Substitutions in a minibinder modelled against a Cse2 protein

The target was a CRISPR-associated protein of the Cse2 family from Chromatiaceae, possibly a single domain of it: MSTEAPDFAEYHARFERLPNGAKAGLRRAAEPDDLRDLPGLYHLFPGSRPSNQETLLAFFLPWCPELNSNTGFMTLCANSISEERIMQIARANPPDDLIALRRLVMQLHPAVGWLDLAPLLWYWGSKKTGSSKRRLVEGYYIALHKIDQGDK

The starting binder had 76 residues: KTITKRRFRIYKRFFDFLEELEKEDEAEDEEEEEDGDDYYSDDDDDAADFFGYGNEEYYKYYKEMFELFLKYKKEL

The two are predicted to dock like this:
């Protein structure tokens, strides 16, 4: 039962150390499959072929310049993103769900902290009750509830 | 009353979504039997930790939201 999550902060540091051309290449991807042959992906995840989970991290890394954020991801969403858009992401099929999620992160750029987002991406493909899509919706509505009750 | 309707709809959408997921899980379980050593309850725990939802605080908000959902349903 190995449950060790990767060191998400290390991947952020690796991205920040990439040459500008490699960073720009990763930013231009339109969907996760576009990353497959980009050299920047293999610098982030050296060794064997990067997993789907690792590819998702690379898909979002260019849009999360801050490692940490003062405002949590779900609170940022609750303040700026409609319920309909969150539900659209949760109900969409791959890759449309990830494309829409990245557009949401891009809309919030540069406010989303990498360490808030990366676990959501890491578990995005899980079909268990703890899927990240369920967690996205739960976190969003809890944040809305807290805001409506006067919590900031 | 407008605020009550808005809040009721927010909570209703949330709990409808959770019910929808519960039905999907039941349907998929009929297909996904196999050895249970890869059933991923650990993934649920790990995701909860990373999103900052503690056991007690998480259940606190769920309870509050459900109680308000029922309250607003009665008022409408």
């Amino acid at each position: 039962m190995s449950t060790e999550a990767p060191d998400f902060a290390e991947y952020h540091a690796r991205f920040e150390r990439l040459p500008n051309g490699a960073k720009a290449g990763l930013r231009r991807a339109a969907e996760p499959d576009d990353l497959r042959d980009l050299p920047g992906l293999y610098h982030l995840f050296p060794g064997s072929r990067p997993s789907n989970q690792e590819t998702l991290l690379a898909f979002f890394l260019p849009w999360c310049p801050e490692l940490n954020s003062n405002t949590g991801f779900m609170t940022l969403c609750a303040n700026s993103i409609s319920e309909e858009r969150i539900m659209q992401i949760a109900r969409a099929n791959p890759p449309d769900d990830l494309i829409a999620l990245r557009r949401l992160v891009m809309q919030l750029h540069p406010a989303v902290g990498w360490l808030d987002l990366a676990p959501l991406l890491w578990y995005w493909g899980s079909k268990k009750t703890g899927s990240s899509k369920r967690r996205l919706v739960e976190g969003y509505y809890i944040a809305l509830h807290k805001i409506d009750q006067g919590d900031k | 009353k407008t605020i009550t309707k808005r809040r009721f709809r927010i909570y209703k959408r949330f709990f409808d979504f959770l019910e929808e997921l519960e039905k999907e899980d039941e349907a998929e379980d009929e297909e996904e039997e196999e050895d249970g050593d890869d059933y991923y309850s650990d993934d649920d725990d790990d995701a909860a930790d990373f999103f900052g939802y503690g056991n007690e605080e998480y259940y606190k908000y769920y309870k509050e939201m459900f109680e308000l959902f029922l309250k607003y349903k009665k008022e409408l």

The site was largely helical. In the starting model, binder helix 1 lay along target Met87, Ala90, Val137 and Tyr141, with salt bridges to nearby residues including Glu83, Arg91 and Asp148. Helix 2 covered target Pro119, Leu120 and Tyr123, while helix 3 met Glu138, Ile142, His145 and Lys146. Binding was never measured, and every structure and outcome here came from prediction.

Each mutant was built from, and compared with, the incumbent, meaning the best design up to that point. All substitutions were in the binder, and residues numbered above 76 belong to the target.

1. As a result of Arg13 to Lys, Asp38 to Glu, Tyr62 to Trp and Met65 to Lys, predicted affinity fell sharply. The model could not place this mutant reliably. Previously, Arg13 had paired with target Glu83 and Glu84, Tyr62 had hydrogen-bonded to Glu138, and Met65 had rested on Tyr141, Ile142 and His145. Burying a lysine charge there may have been costly, but no single cause could be identified.

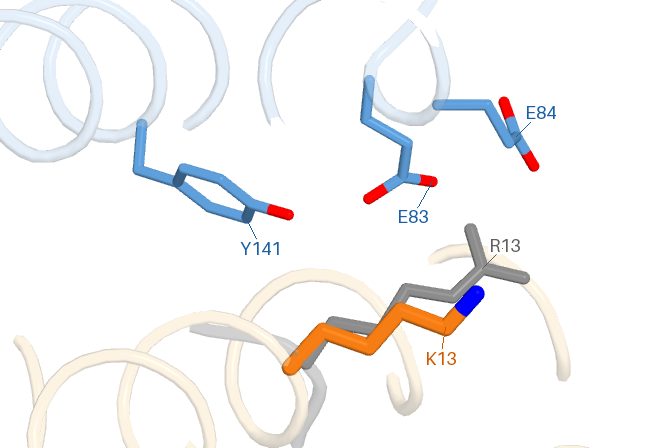
Arg13 to Lys near target Glu83, Glu84 and Tyr141, with the old side chain gray, the new one orange and target residues blue. Throughout, dashed lines are the polar contacts of just the one model drawn; a bond that most other predictions lack is treated as absent in the text.

2. The mutant combining Phe14 to Leu, Phe17 to Tyr, Asp42 to Glu and Ala47 to Leu probably bound worse, according to the model. In helix 1, position 14 kept target Tyr141 but lost Glu138, and position 17 lost Arg134. In helix 2, Glu42 left target Met1, while Leu47 added Gly130. Binder Tyr62 also lost its hydrogen bond to Glu138, suggesting poorer coverage of that residue.

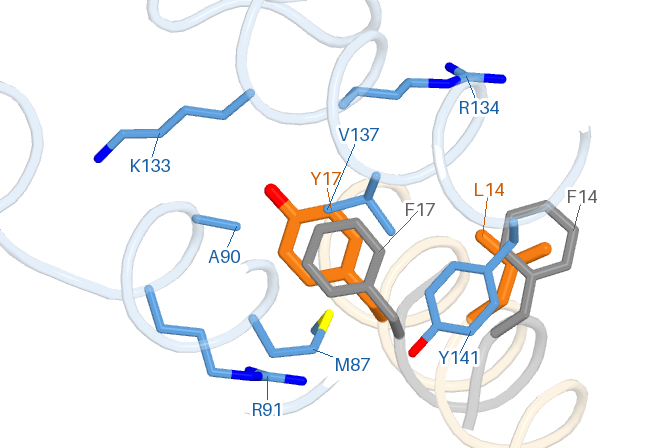
Phe17 to Tyr and Phe14 to Leu, with target Met87, Ala90, Arg134, Val137 and Tyr141.

3. In the prediction, Phe14 to Leu alone appeared to compromise binding. Leucine kept target Glu138 and Tyr141 and added Val137, but the binder shifted and Tyr62 again lost its hydrogen bond to Glu138, despite new contacts elsewhere. The broad phenyl ring may have set the spacing against this target helix better than a smaller, branched side chain.

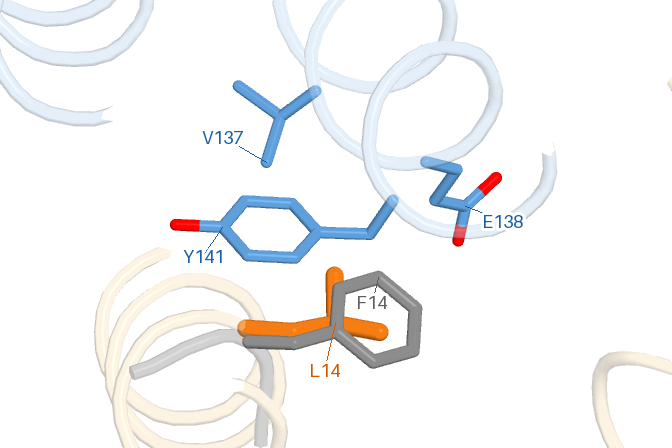
Phe14 to Leu beside target Val137, Glu138 and Tyr141.

4. With Arg6 to Ile, Phe14 to Trp, Tyr53 to Phe and Tyr61 to Lys, predicted affinity decreased greatly. No dependable binding arrangement emerged. Isoleucine could not reproduce the salt bridge from Arg6 to target Asp148, and tryptophan may have crowded Tyr141, though these remained conjectures. The starting design was still the incumbent.

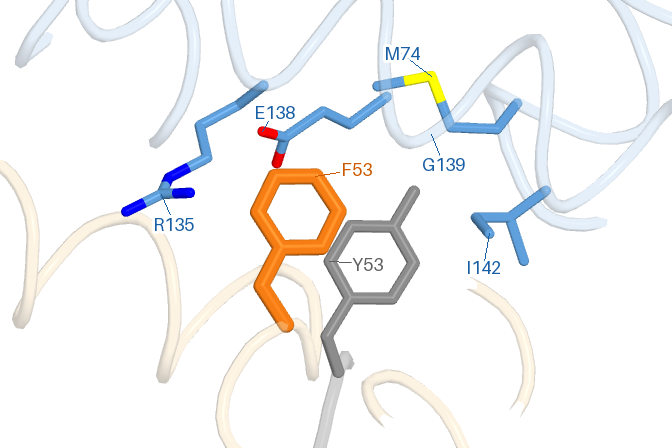
Tyr53 to Phe near target Arg135, Glu138, Gly139 and Ile142.

5. The mutant carrying Ile10 to Arg, Asp25 to Glu, Asp43 to Gln and Asp46 to Ile was predicted to bind better, and it became the incumbent. In helix 1, Ile10 had packed only against target Tyr141. Arginine kept that contact, added Leu144 and formed salt bridges with Glu83 and Asp148. Its long stem and charged tip suited a hydrophobic patch flanked by acids. The other substituted residues made little or no contact, so Arg10 was the likeliest contributor, although it was not introduced alone.

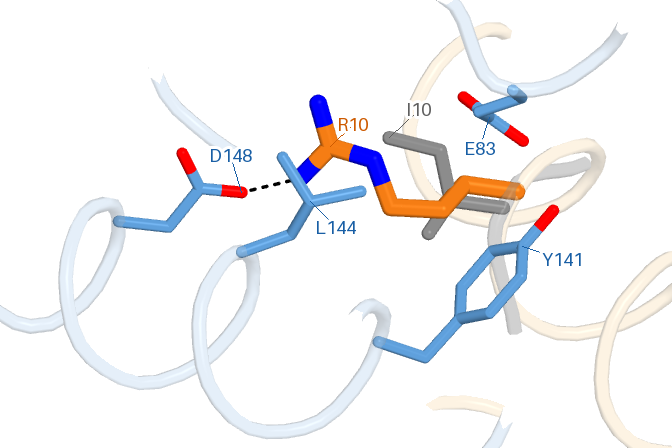
Ile10 to Arg among target Glu83, Tyr141, Leu144 and Asp148.

6. Asp49 to Leu appeared to boost modelled binding and was carried forward. The aspartate in helix 2 had made no lasting contact, whereas leucine lay against target Pro119 and Tyr123, rings better suited to a nonpolar partner than to a carboxylate. The binder also shifted, pairing Glu25 with target Arg134 and moving Phe51 off Leu120, so the gain may not have been wholly local.

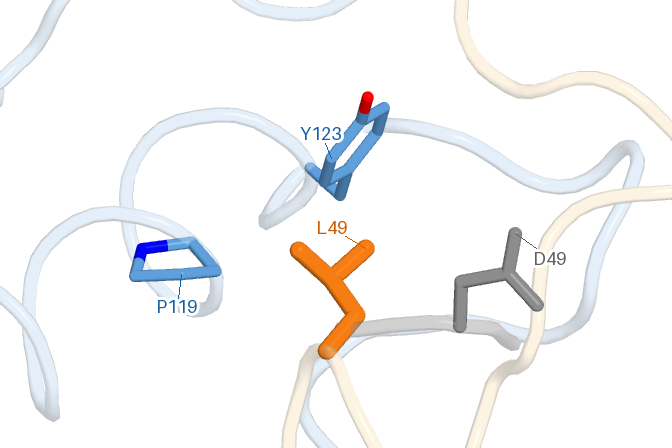
Asp49 to Leu beside target Pro119 and Tyr123.

7. As a result of Arg7 to Gln, Phe14 to Leu, Asp37 to Glu and Phe51 to Leu, computed affinity decreased. Phe51 in helix 2 had covered target Met74, Arg135, Glu138 and Gly139, but leucine held none of them in the shifted complex. Gln7 replaced a salt bridge to Asp148 with a hydrogen bond. Losing the ring at 51 was a plausible cause, though Leu14 had already been unfavorable alone.

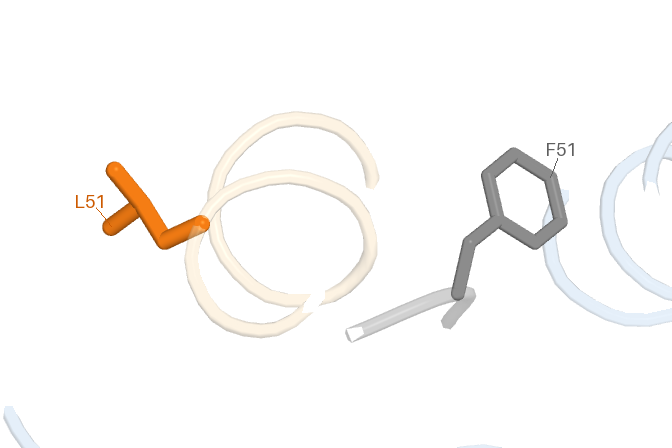
Phe51 to Leu, with the old binder superimposed on the new pose and no target residue near enough to draw.

8. The mutant with Glu32 to Lys, Tyr39 to Phe, Tyr61 to Arg and Glu64 to Ala was expected to bind much worse. Loop residue 39 lost target Gln53 and Tyr123. In helix 3, Ala64 could not keep the hydrogen bond to His145, and Arg61 retained Ile142 but brought its positive charge near Lys146 without an acidic partner. Any of these could have contributed.

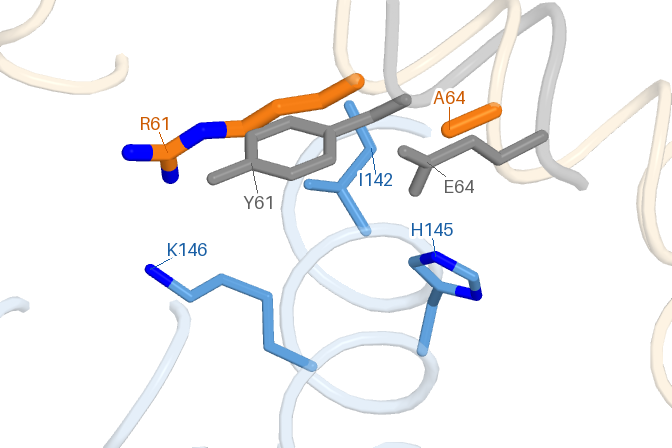
Tyr61 to Arg and Glu64 to Ala, with target Ile142, His145 and Lys146.

9. In the model, Arg10 to Tyr appeared to weaken binding. Tyrosine still packed against target Tyr141 and Leu144 and hydrogen-bonded to Asp148, but the salt bridges to Glu83 and Asp148 disappeared. Since neutral isoleucine had also belonged to a poorer design, positive charge seemed to matter here.

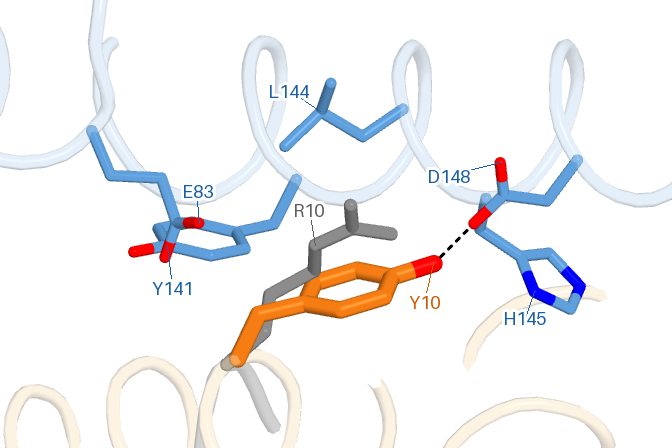
Arg10 to Tyr among target Glu83, Tyr141, Leu144 and Asp148.

10. Following Tyr53 to Val, predicted affinity decreased. This loop tyrosine had only grazed target Ile142 and Lys146, and valine made no persistent contact. Elsewhere, binder Phe50 lost Tyr123 and Glu64 approached the like charge of Asp151. The direct contacts explained little; the tyrosine may have helped position the neighboring helices.

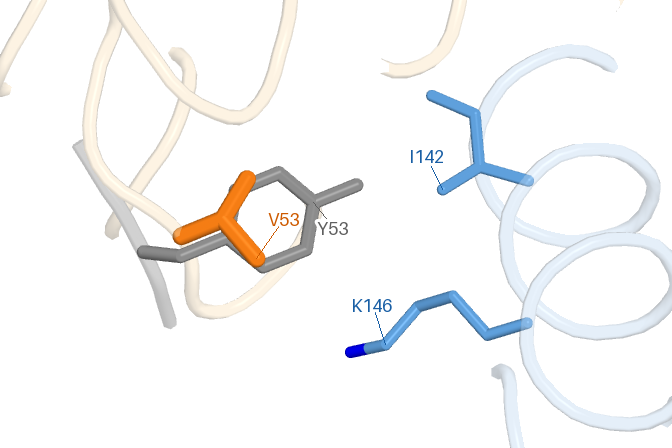
Tyr53 to Val near target Ile142 and Lys146.

11. The mutant bearing Asp29 to Phe, Gly36 to Leu, Phe50 to Ile and Lys60 to Gly probably bound worse, by prediction. Phe50 had spanned target Pro119, Leu120, Tyr123 and Arg135. The binder moved, and Ile50, Ile46 and Leu49 all lost their packing. The other substituted positions had scarcely met the target, but removing a loop glycine and placing one in helix 3 could have disturbed the fold, so Ile50 could not be singled out.

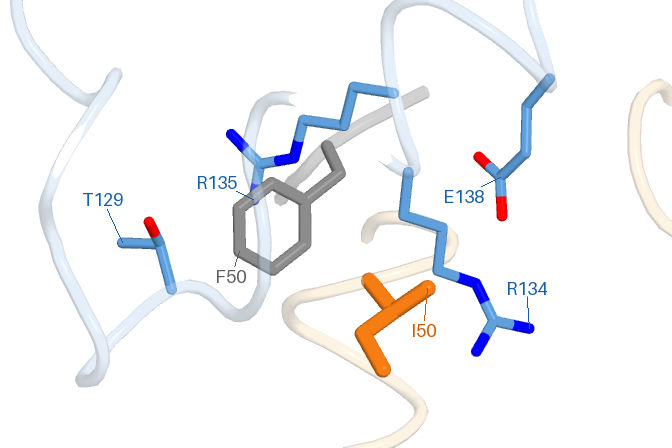
Phe50 to Ile, with the old binder superimposed on the new pose, near target Thr129, Arg134, Arg135 and Glu138.

12. Together, Arg10 to Tyr, Leu21 to Met, Tyr39 to Val and Glu64 to Asp appeared to compromise predicted binding. Position 10 again lost its salt bridges, this time packing only against target Glu83. Met21 loosened from Arg134, Val39 left Gln53 and Tyr123, and the shorter Asp64 no longer hydrogen-bonded to His145. The result agreed with that of Tyr10 alone.

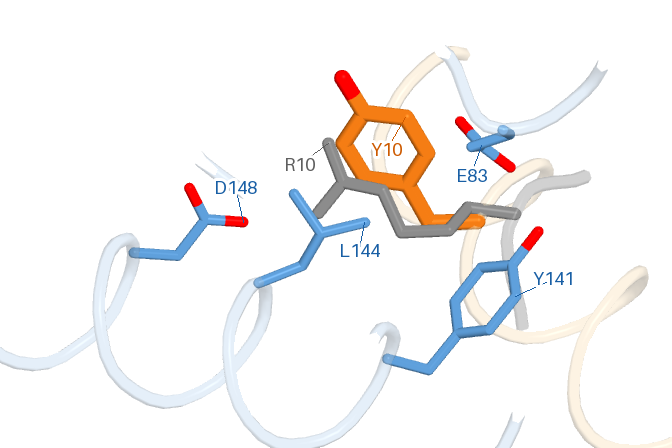
Arg10 to Tyr, with target Glu83, Tyr141, Leu144 and Asp148.

13. As a result of Glu28 to Gln, Tyr39 to Leu, Phe51 to Arg and Tyr58 to Phe, modelled affinity decreased. Gln28 gave up the salt bridge to target Lys127, and Leu39 moved to Lys128. Arg51, like leucine earlier, lost the contacts of the phenyl ring. Phe58 in helix 3 still packed against Glu138 and Ile142 but lacked the hydroxyl that had bonded to Glu138. These losses could not be separated.

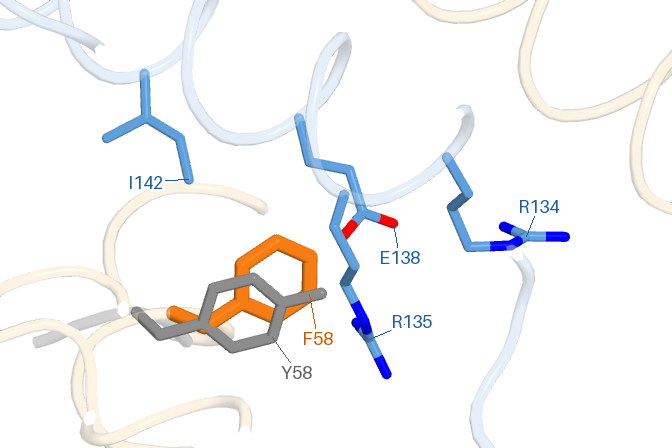
Tyr58 to Phe near target Arg134, Arg135, Glu138 and Ile142.

14. The Glu22 to Asn mutant was predicted to bind about equally well and was not retained. Asparagine gave this previously unengaged helix 1 position a hydrogen bond to target Arg134. Such a bond, if exposed to competing water, may be worth little.

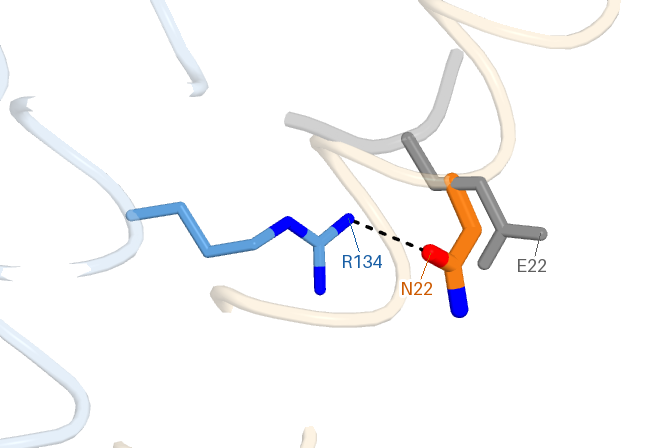
Glu22 to Asn beside target Arg134.

15. In the prediction, Arg13 to Val, Leu21 to Lys, Glu32 to Arg and Leu68 to Val appeared neutral, and the incumbent stood. Val13 traded a salt bridge with target Glu83 for packing against Met87. Lys21 lay against Arg134 as leucine had, presumably through its hydrocarbon stem, while positions 32 and 68 stayed peripheral. Either these positions were tolerant or their effects cancelled.

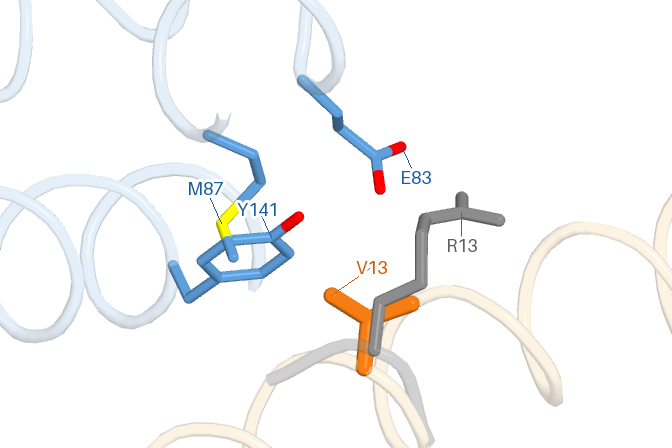
Arg13 to Val near target Glu83, Met87 and Tyr141.

16. With Arg7 to Gln, Glu32 to Asp, Phe50 to Ile and Tyr61 to Arg, predicted affinity increased, making this mutant the incumbent. Gln7 hydrogen-bonded to and packed against target Asp148, and Asp32 was unengaged. Ile50 kept Pro119, Leu120 and Arg135, while binder Ile46 took up Tyr123. Arg61 lay along Ile142, His145 and Lys146 and now formed a salt bridge with Asp151. That pairing, with a new one between binder Glu57 and Lys146, may have offset the repulsion between Arg61 and Lys146. Gln7, Ile50 and Arg61 had each appeared in poorer mutants, so their value probably depended on the accompanying substitutions.

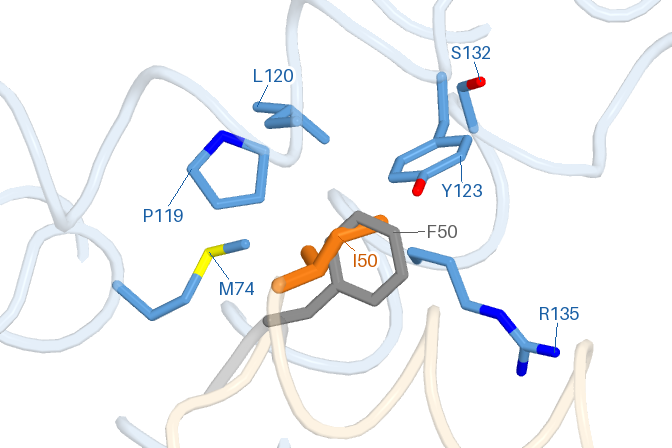
Phe50 to Ile among target Pro119, Leu120, Tyr123 and Arg135.

17. The Arg61 to Asp mutant was expected to bind far worse. Aspartate turned the repulsion from target Lys146 into a salt bridge, but lost His145 and Asp151. The binder shifted, with Phe51 and Tyr58 both losing their packing against Glu138. Reach across this surface apparently mattered more than matching the nearest charge.

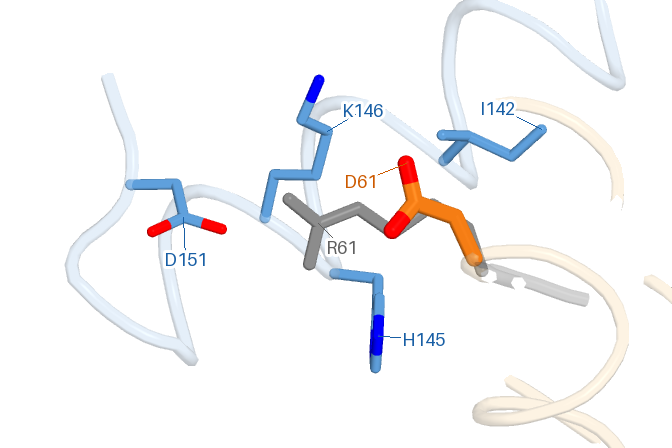
Arg61 to Asp, with target Ile142, His145, Lys146 and Asp151.

18. Asp29 to Phe, Asp42 to Glu, Asp45 to Pro and Phe51 to Ala appeared to compromise modelled binding severely. Of these positions, only 51 had been in steady contact, and alanine abandoned target Arg135, Glu138 and Gly139 as the binder moved. Pro45 may also have distorted helix 2, since proline cannot donate a backbone hydrogen bond.

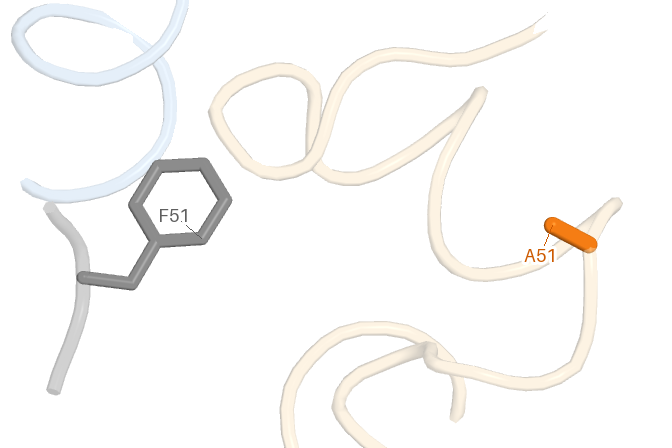
Phe51 to Ala, with the old binder overlaid on the new pose and no target residue within drawing range.

19. As a result of Arg13 to Phe, Phe17 to Leu, Glu28 to Asp and Glu57 to Met, predicted affinity dropped steeply. Phe13 exchanged its predecessor's salt bridge with target Glu83 for packing against Met87 and Tyr141, while the smaller Leu17 lost Met87. Met57 could not pair with Lys146, and Asp28 only brushed Lys127. The earlier Val13 mutant had tolerated losing the Glu83 bridge, so the bulk of Phe13 or the losses at 17 and 57 were likelier causes.

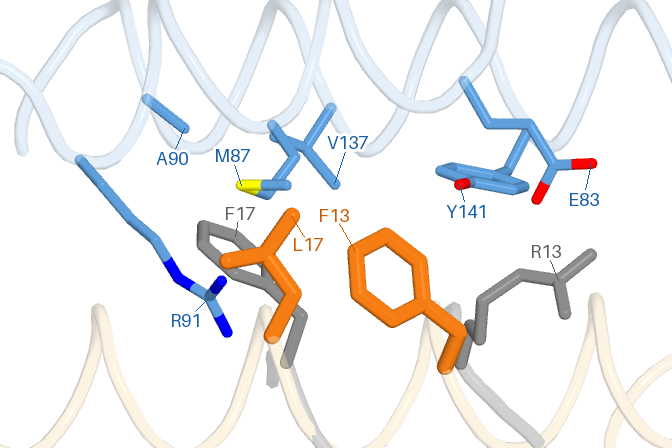
Phe17 to Leu and Arg13 to Phe, with target Glu83, Met87, Ala90, Val137 and Tyr141.

The best design overall was mutant 16, which incorporated the substitutions of mutants 5 and 6. Its interface was modelled with confidence, and it was predicted to bind far better than the starting design.

Its sequence was: KTITKRQFRRYKRFFDFLEELEKEEEAEDEEDEEDGDDYYSDQDDIAALIFGYGNEEYYKRYKEMFELFLKYKKEL

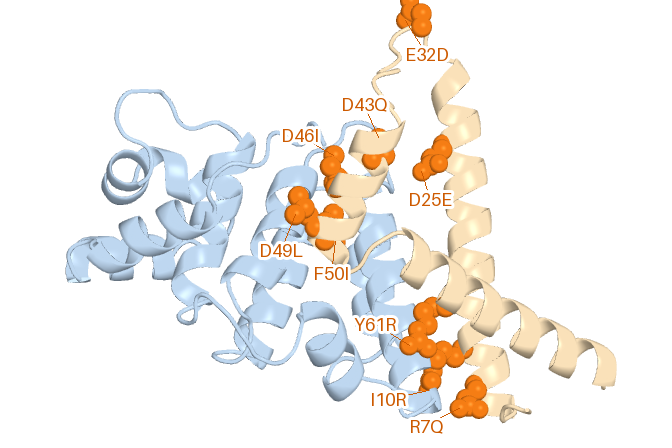
The final complex, with the target pale blue, the binder pale orange and side chains differing from the start as orange spheres.

The predictions favored a binder that engaged this target with all three helices. Single substitutions gave the clearest support to arginine at 10, between target Glu83 and Asp148; phenylalanine at 14, against Tyr141; leucine at 49, near Pro119; tyrosine at loop position 53; and arginine rather than aspartate at 61, where it could reach Asp151. Combined substitutions pointed less firmly to phenylalanine at 17 and 51, over Met87 and Arg135 respectively, tyrosine at 58 for Glu138, and glutamates at 57 and 64 for Lys146 and His145. Position 50 accepted phenylalanine or isoleucine, depending on context, and the best design kept nonpolar Met65 against Tyr141 and Ile142. The predictions discouraged shrinking the rings at 14, 51 and 53, removing the charge at 10, and shortening side chains that reached polar partners at 61 and 64. They offered no reward for the extra hydrogen bond at 22.